The target is a glycolipid-binding domain-containing protein from Pontibacillus, and the sequence used here may be a single domain of it.

Target sequence: MERNVFWEHIEHSGSEHLKISKDEESITAQGAVLFATKEAIHPITYSILMDQNWLTRRVDLTDDGTDHSLSLYSDGKGNWWTRDEPLLKMKGAIDVDLSVTPFSNTLPINRFNWNEGQERELEMVYIEVPEFTLEKVKQYYTFLGNDGDLRRFHYHCRNYETVITVDEDGIVLEYPGVFMQKY

Its site consists of a short stretch of strand, the neighboring loops and a little helix, and is addressed by a 91-residue minibinder.

Starting binder: SKKDKEEAEEIKKEMKKIAKEFKKRVDEKKANGDDLTDEDIQLAEDAVETPADDLGYLRAQIKQGVKKGLLDSEFYNDEIDERVLKVIALQ

Here is the predicted structure of the unmutated complex.
């Protein structure tokens, strides 16, 4: 199975192409993000390798403008490492949250079965792009129910909250004021 | 191959043996009152608990132990590291 998604980045000038490929053993997400700040244009490439249960096994990030890159590995059980170093501060987090894409929101949504009104407290490996700095953060997802074929989730992190709309595959259609799926 | 499979099993056994030595050394340093951080202690505990099949994680833990001076490089040198990396690449 293969899917292609295009997002517009509303808050910043930018766009994203995501390709999702699924086989018997794994799910791979490959994203190309182009966005501009006042200082620079950032052409970012990301790849996330997951098992068939949406558990992250590897994350690769590249800033093609600077050749800065980051590779992370995980066992899907809350352990994270770079090639030569364990990341003890990330222990316990299952999913990544990449600052440049709403694809990250799909990860916890698709790992669980959700009942209407159910809230989950999750720990995430947050990766700030283009700096590639890491932080373990708590995030809260609450399934608000269906709207036709769409699902709505209340999302809360620190002082920020919003309602994210996803399709049947858990892919974000609307992240208000930040991301909008266009294809 | 059968040869690659036998090498992988040998390396897994050796890496778990090194992990036990790492924990032993950290425990000795703790008992002697050496200046250890909670991260130093956790690193060694995690290494002993890491399954042999998780060579990438186990390697990262042991390499960090050597880098921090918690485990002598004679227990995990470049020759062993090259063998470990070969096995990881076959997985």
């Amino acid at each position: 199975m293969e899917r292609n998604v295009f997002w517009e980045h509303i808050e910043h000038s930018g766009s994203e192409h995501l390709k999702i490929s699924k086989d018997e053993e794994s799910i791979t997400a490959q994203g190309a993000v182009l966005f501009a700040t006042k200082e620079a244009i950032h052409p970012i490439t990301y790849s996330i390798l997951m098992d068939q249960n949406w558990l992250t096994r590897r994350v690769d990030l590249t800033d093609d403008g600077t050749d800065h890159s980051l590779s992370l590995y995980s066992d899907g059980k809350g352990n994270w490492w770079t090639r030569d170093e364990p990341l003890l501060k990330m222990k316990g987090a299952i999913d990544v949250d990449l600052s440049v894409t709403p694809f990250s929101n799909t990860l916890p949504i698709n790992r669980f079965n959700w009942n209407e009104g159910q809230e989950r407290e999750l720990e995430m490996v947050y990766i700030e792009v283009p700096e590639f700095t890491l932080e373990k953060v708590k995030q809260y997802y609450t399934f608000l129910g269906n709207d036709g074929d769409l699902r709505r989730f209340h999302y809360h992190c620190r002082n920020y909250e919003t309602v994210i709309t996803v399709d049947e595959d858990g892919i974000v259609l609307e992240y208000p004021g930040v991301f909008m799926q266009k294809y | 191959s059968k040869k690659d499979k036998e090498e992988a099993e040998e390396i897994k056994k050796e890496m778990k043996k090194i992990a036990k030595e790492f924990k032993k050394r950290v425990d000795e340093k703790k008992a002697n009152g050496d200046d250890l951080t909670d991260e130093d202690i956790q690193l060694a505990e995690d290494a002993v608990e890491t399954p042999a099949d998780d060579l990438g994680y186990l390697r990262a833990q042991i390499k960090q132990g050597v880098k921090k001076g918690l485990l002598d490089s004679e227990f995990y040198n470049d020759e062993i590291d090259e063998r470990v990396l070969k096995v990881i690449a076959l997985q």

On the target, the strand carries Asn79, Trp80 and Trp81, the loops supply Asp75, Thr82, Arg83, Asp84, Glu85, Pro86 and Lys91, and Leu88 lies in the helix. The binder faces this surface mainly with its second and third helices. All structures and effects on binding described here are computed estimates, untested by experiment. Each trial makes substitutions in the best design so far, called the reference, and is judged against it.

Trial 1 makes the mutant Asp38→Glu, Gly56→Ser, and predicted binding is enhanced. Binder position 38, in helix 2, has no lasting contact with the target as either residue. In helix 3, Gly56 only grazes target Trp81, whereas serine packs against it and forms a hydrogen bond. A small polar side chain beside the tryptophan is the likelier source of the gain, although the substitutions are not tested separately. Both are carried forward.

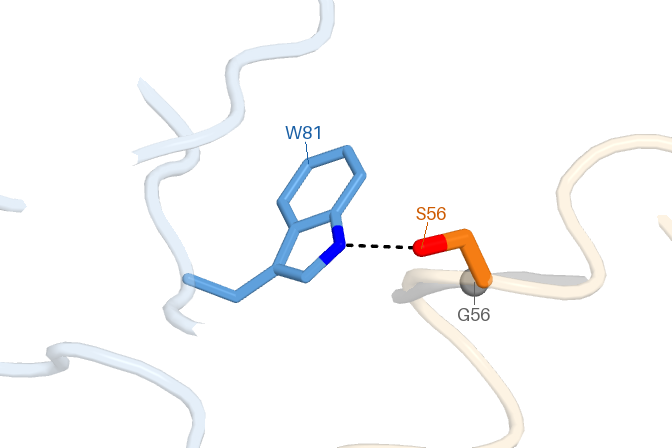
Gly56→Ser beside target Trp81, with the old side chain in gray, the new one in orange and the target in blue. The close-ups each come from a single predicted structure, whose polar contacts are dashed; the description keeps to bonds found in a majority of the models.

In trial 2, with Leu43→Phe and Arg59→Lys included, the binder is expected to fall far short of the reference. Leu43, in helix 2, rests on target Pro86, and phenylalanine reaches target Leu88 as well. Arg59, in helix 3, forms a salt bridge with target Asp84 and a hydrogen bond to the backbone of target Arg83, despite lying near that residue's positive charge. Lysine keeps all these interactions, so the contacts do not explain the loss. The reference stands.

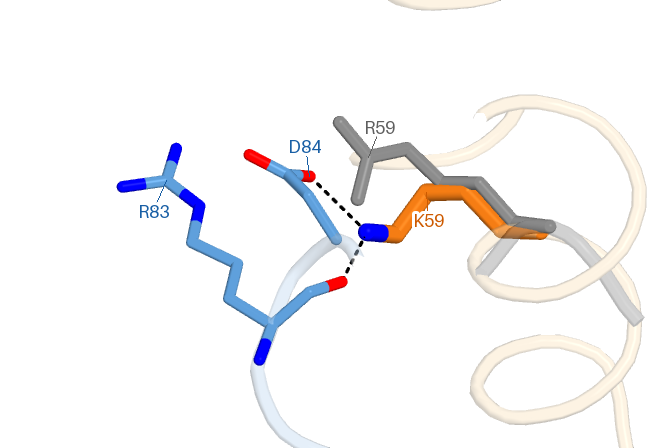
Arg59→Lys with target Arg83 and Asp84.

Trial 3 pairs Arg59→Asp with Gln61→Tyr, which greatly weakens predicted affinity. In the reference, Gln61 of helix 3 lies against target Pro86. The variant cannot be placed reliably on the target, so its contacts are unknown. Aspartate would bring a negative charge toward target Asp84, plausibly turning attraction into repulsion, but the bulky tyrosine may also contribute.

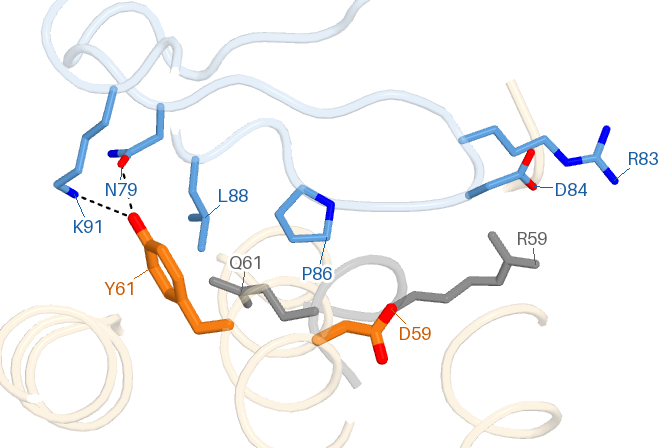
Gln61→Tyr and Arg59→Asp among target residues including Arg83, Asp84 and Pro86.

The mutant of trial 4 carries Arg59→Leu and Gln64→Ile, and its modeled binding is sharply diminished. Gln64, also in helix 3, ordinarily packs against target Pro86. Again no dependable binding arrangement emerges. Leucine can supply neither the salt bridge nor the side-chain hydrogen bond of arginine, which is a reasonable but unproven cause.

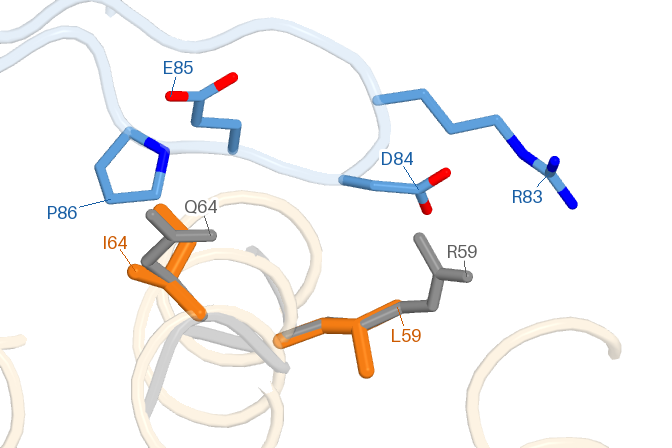
Gln64→Ile and Arg59→Leu, overlaid on the reference pose, with target Arg83, Asp84, Glu85 and Pro86.

With Asp54→Asn and Phe75→Asp in place, the binder of trial 5 is predicted to outbind the reference. Both positions lie in binder loops, and position 75 makes no steady target contact before or after. Binder Asp54 sits near the like charge of target Asp75 in the starting design and has no stable contact in the reference. Asparagine packs against target Trp81, perhaps because a neutral amide settles more easily near the target's acid. Both substitutions join the reference.

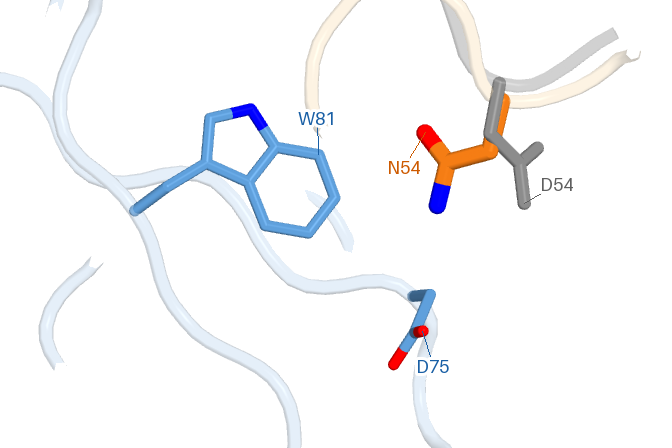
Asp54→Asn with target Asp75 and Trp81.

Trial 6 introduces Asp46→Tyr and Lys63→Glu, which lower computed affinity by a wide margin. Asp46, in helix 2, forms a salt bridge with target Lys91; tyrosine gives this up for packing against target Leu88 and Lys91. Lys63, in helix 3, lies against target Asp84, which glutamate scarcely reaches. Both changes make the charges less complementary, and the added packing apparently does not compensate.

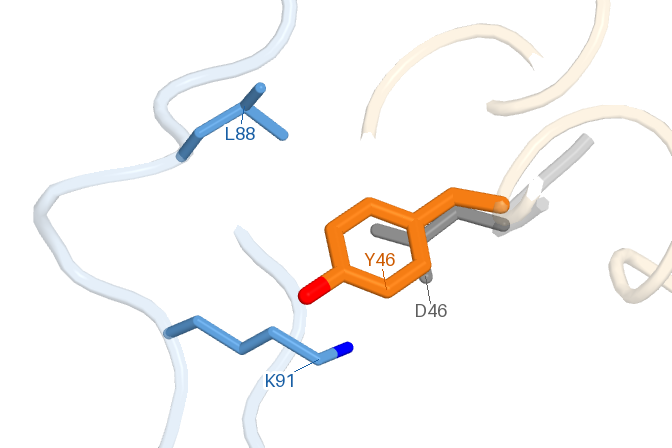
Asp46→Tyr with target Leu88 and Lys91.

In trial 7 the mutant is Asn54→Glu, Arg59→Ile, and predicted binding is much reduced. Its position on the target is too uncertain to assign contacts. Glutamate returns a negative charge to the loop position that meets target Trp81, while isoleucine cannot reproduce the polar bonds to target Arg83 and Asp84. Either could be responsible.

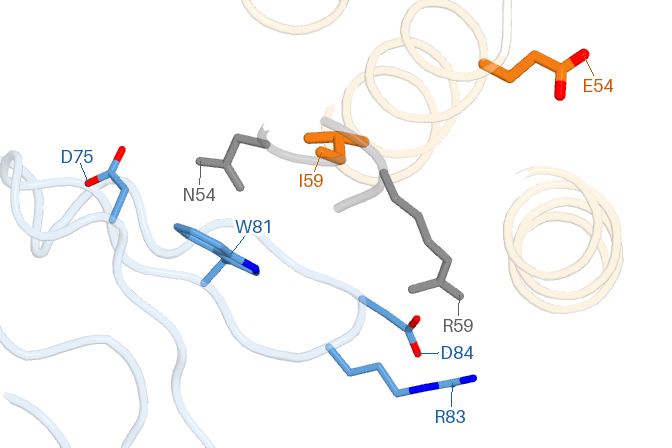
Arg59→Ile and Asn54→Glu, overlaid on the reference pose, with target Asp75, Trp81, Arg83 and Asp84.

When Glu39→Met and Asn54→Tyr are included, in trial 8, the binder is expected to perform far below the reference. Glu39, in helix 2, packs against target Leu88, and Asn54 against target Trp81. Methionine and tyrosine look like reasonable partners for these hydrophobic groups, yet the variant has no well-defined placement, leaving no contacts to explain the result.

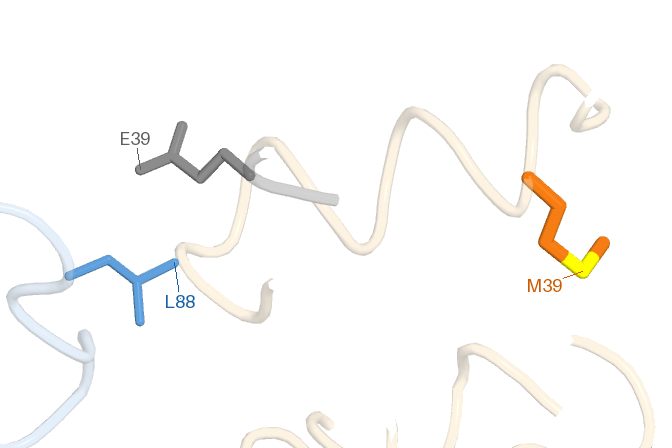
Glu39→Met, overlaid on the reference pose, with target Leu88.

Trial 9 combines Tyr57→Met with Lys63→Asn and strongly weakens modeled affinity. Tyr57, in helix 3, packs against target Asn79 and Trp81 and hydrogen-bonds to Asn79. Methionine retains only the packing. Asparagine at 63 hardly meets target Asp84, and binder Ser56 also loses its packing against target Trp81. The loss may therefore reflect a loosening along helix 3.

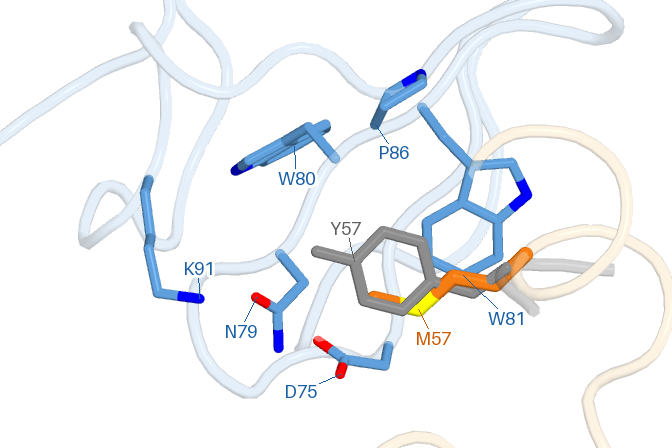
Tyr57→Met among target residues including Asn79, Trp80 and Trp81.

Trial 10 gives the mutant Ser56→Tyr, Gln64→Trp, whose predicted binding is greatly diminished. Tyrosine contacts target Tyr73 and Trp81 but lacks serine's hydrogen bond, while tryptophan, like glutamine, rests on target Pro86. The neighbors adjust: binder Asn54 leaves target Trp81 to hydrogen-bond with target Asp75, and binder Tyr57 gains contact with target Pro86 but loses its hydrogen bond to target Asn79. The larger rings seem to disturb the existing fit.

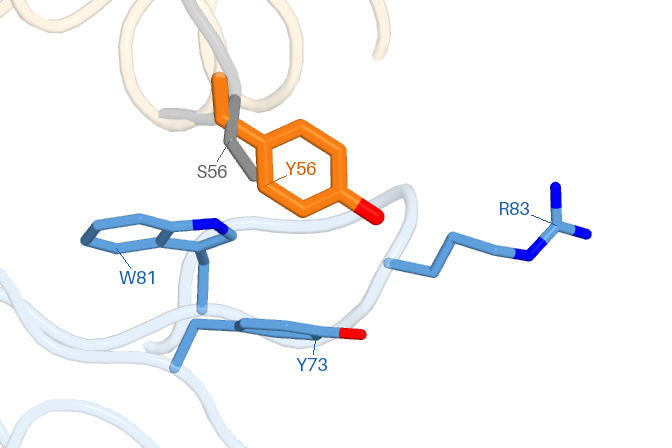
Ser56→Tyr with target Tyr73, Trp81 and Arg83.

Carrying Asp46→Glu and Ser56→Pro, the binder of trial 11 is predicted to underperform the reference. Glutamate preserves the salt bridge to target Lys91 and adds packing there. Proline touches target Trp81 without a hydrogen bond. Elsewhere, binder Glu39, Leu43 and Asn54 lose their packing, while binder Gln42 meets target Leu88, binder Tyr57 meets target Pro86 and Asn54 hydrogen-bonds to target Asp75. Both replacements for Ser56 forfeit its hydrogen bond, suggesting that the bond is useful.

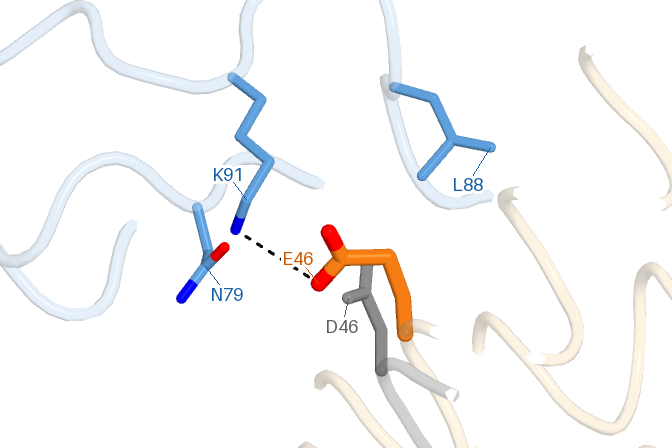
Asp46→Glu with target Asn79, Leu88 and Lys91.

In trial 12, Ala60→Leu and Gln64→His together cut computed affinity severely. Ala60, in helix 3, fits against target Trp81 and Glu85, and Gln64 against target Pro86. The variant yields no trustworthy complex. One interpretation is that a space suited to alanine's methyl group cannot accept leucine.

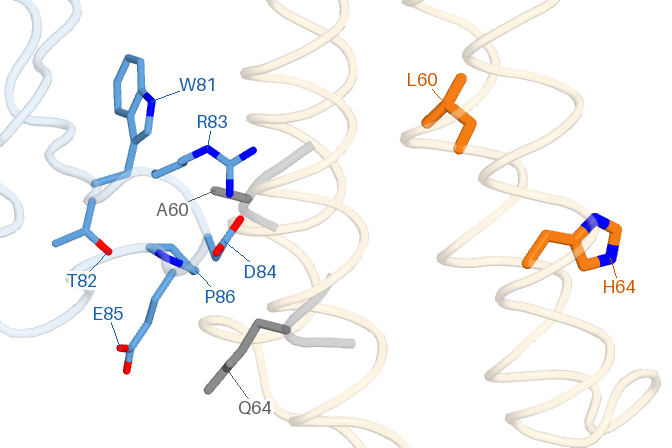
Ala60→Leu and Gln64→His, overlaid on the reference pose, with target Trp81 through Pro86.

For the mutant of trial 13, Leu43→Pro with Leu85→Tyr, modeled binding is far weaker. In the reference, Leu43 contacts target Pro86, while binder Leu85, in helix 4, just brushes target Arg83. The new contacts cannot be established. Proline lacks the backbone hydrogen needed for helical hydrogen bonding and may distort helix 2.

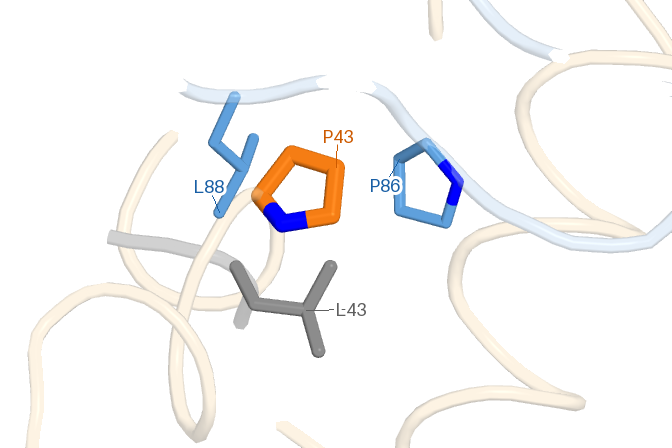
Leu43→Pro, overlaid on the reference pose, with target Pro86 and Leu88.

With Arg59→Tyr and Ala60→Leu, the binder of trial 14 is expected to trail the reference by a long way. Its placement is unresolved, as in the earlier variant containing Leu60. The pair removes the charge that complements target Asp84 and adds bulk beside target Trp81 and Glu85, so lost attraction and crowding are both possible.

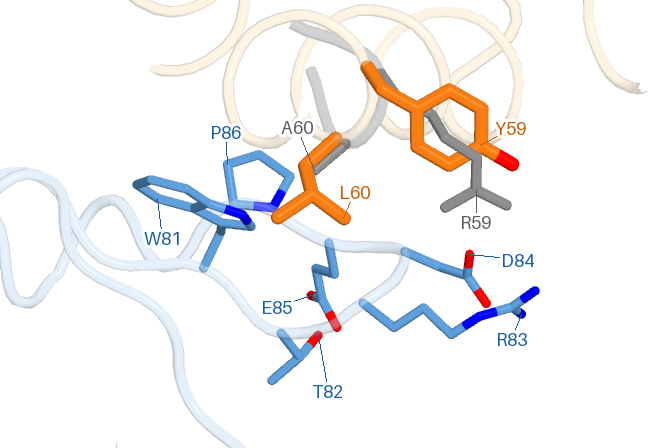
Ala60→Leu and Arg59→Tyr, overlaid on the reference pose, with target Trp81 through Pro86.

Trial 15 applies Glu39→Ala and Leu43→Phe, which greatly reduce predicted affinity. The short alanine keeps only a glancing contact with target Leu88. Phenylalanine spans target Pro86 and Leu88, and binder Gln42 also comes against Leu88. Both variants containing Phe43 fare poorly despite its wider reach, although neither isolates its effect.

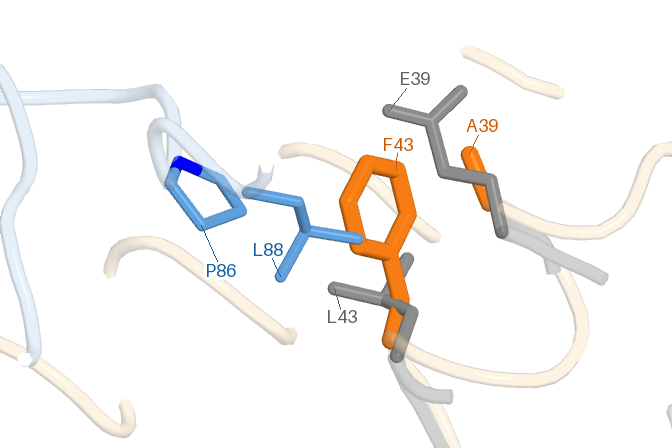
Leu43→Phe and Glu39→Ala with target Pro86 and Leu88.

The mutant in trial 16 is Tyr57→Glu, Arg59→Tyr, and computed binding is heavily diminished. No reliable complex is available to inspect. The substitutions remove both the ring that covers target Asn79 and Trp81 and the charge that pairs with target Asp84, probably weakening two parts of the interface at once.

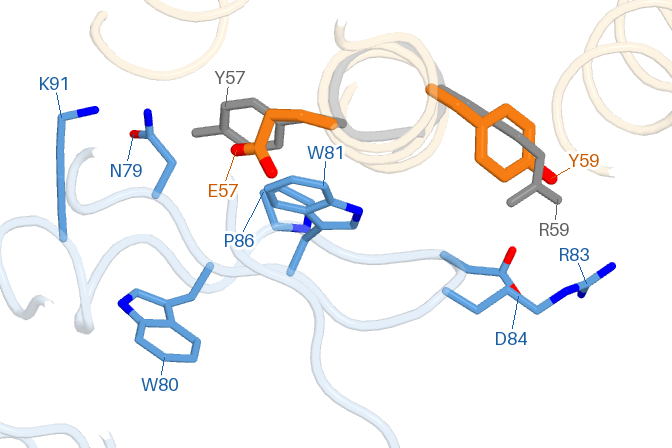
Tyr57→Glu and Arg59→Tyr, overlaid on the reference pose, with target residues including Asn79, Trp81, Arg83 and Asp84.

In trial 17, with Pro51→Ser and Gln61→Leu included, the binder is predicted to outbind the reference. Binder position 51, in a loop, has no persistent target contact in either form. Gln61 by now only skims target Pro86, whereas leucine packs against it. Binder Ala60 also gains contact with Pro86, as binder Leu43 loses it. A nonpolar side chain suits the proline ring and may explain the gain, though an indirect effect of Ser51 is possible. Both substitutions are kept.

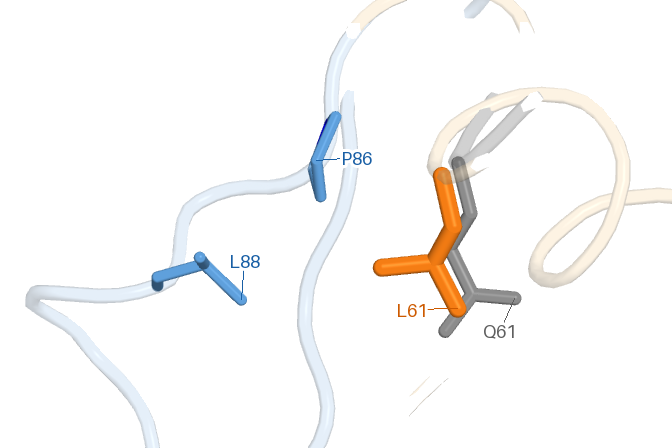
Gln61→Leu with target Pro86 and Leu88.

Trial 18 introduces Glu74→Ser and Asn77→Asp, which leave predicted affinity about as it is. Both lie in a binder loop, and neither engages the target steadily before or after, consistent with the lack of effect. The reference is retained.

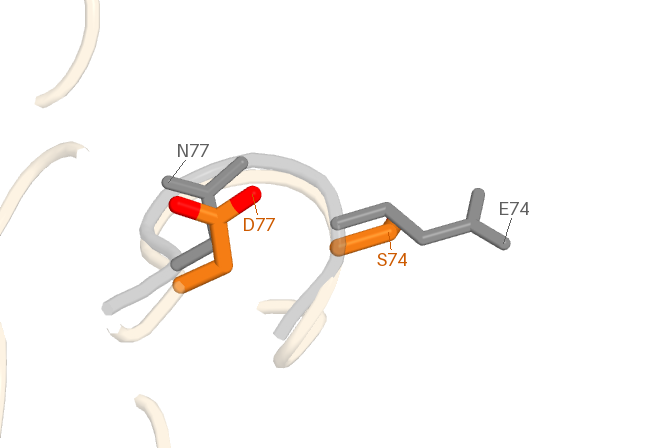
Glu74→Ser and Asn77→Asp, with no target residue near enough to be drawn.

The best design overall is that of trial 17, which is predicted to bind far better than the starting binder and has a confidently modeled interface. It carries Asp38→Glu, Pro51→Ser, Asp54→Asn, Gly56→Ser, Gln61→Leu and Phe75→Asp.

Final binder: SKKDKEEAEEIKKEMKKIAKEFKKRVDEKKANGDDLTEEDIQLAEDAVETSADNLSYLRALIKQGVKKGLLDSEDYNDEIDERVLKVIALQ

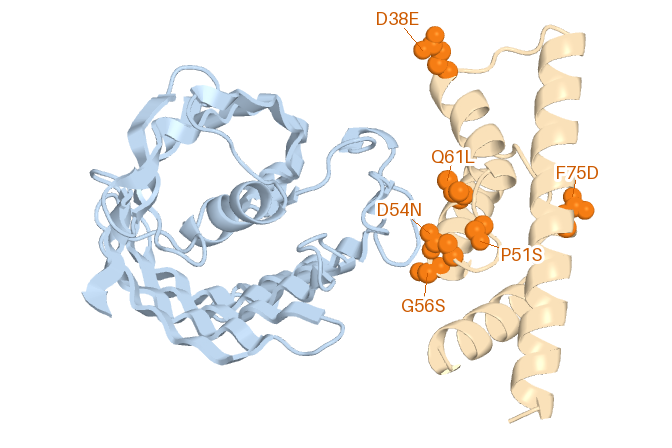
The final complex, with the target in pale blue, the binder in pale orange and the side chains that differ from the start as orange spheres.

Because the substitutions come in pairs, the preferences of single positions are inferences. The predictions favor an interface carried by binder helix 3. Around target Trp81, they favor a small hydrogen-bonding serine at 56, a compact alanine at 60 and an aromatic tyrosine at 57, which in the final design also packs against target Asn79 without the earlier hydrogen bond. Target Asp84 is best served by the positive Arg59 and Lys63, with Arg59 also bonding to the backbone of target Arg83. Target Pro86 takes a nonpolar leucine at 61, flanked by binder Ala60 and Gln64.

Helix 2 lends support, with Glu39 and Leu43 against target Leu88 and an acid at 46 paired with target Lys91. Neutral asparagine is favored at binder position 54, although its contact with target Trp81 does not persist in the final model. The predictions disfavor designs that replace Arg59 or Tyr57, place acids opposite target acids, add bulk at 43, 54, 56 or 60, or put proline at 43 or 56.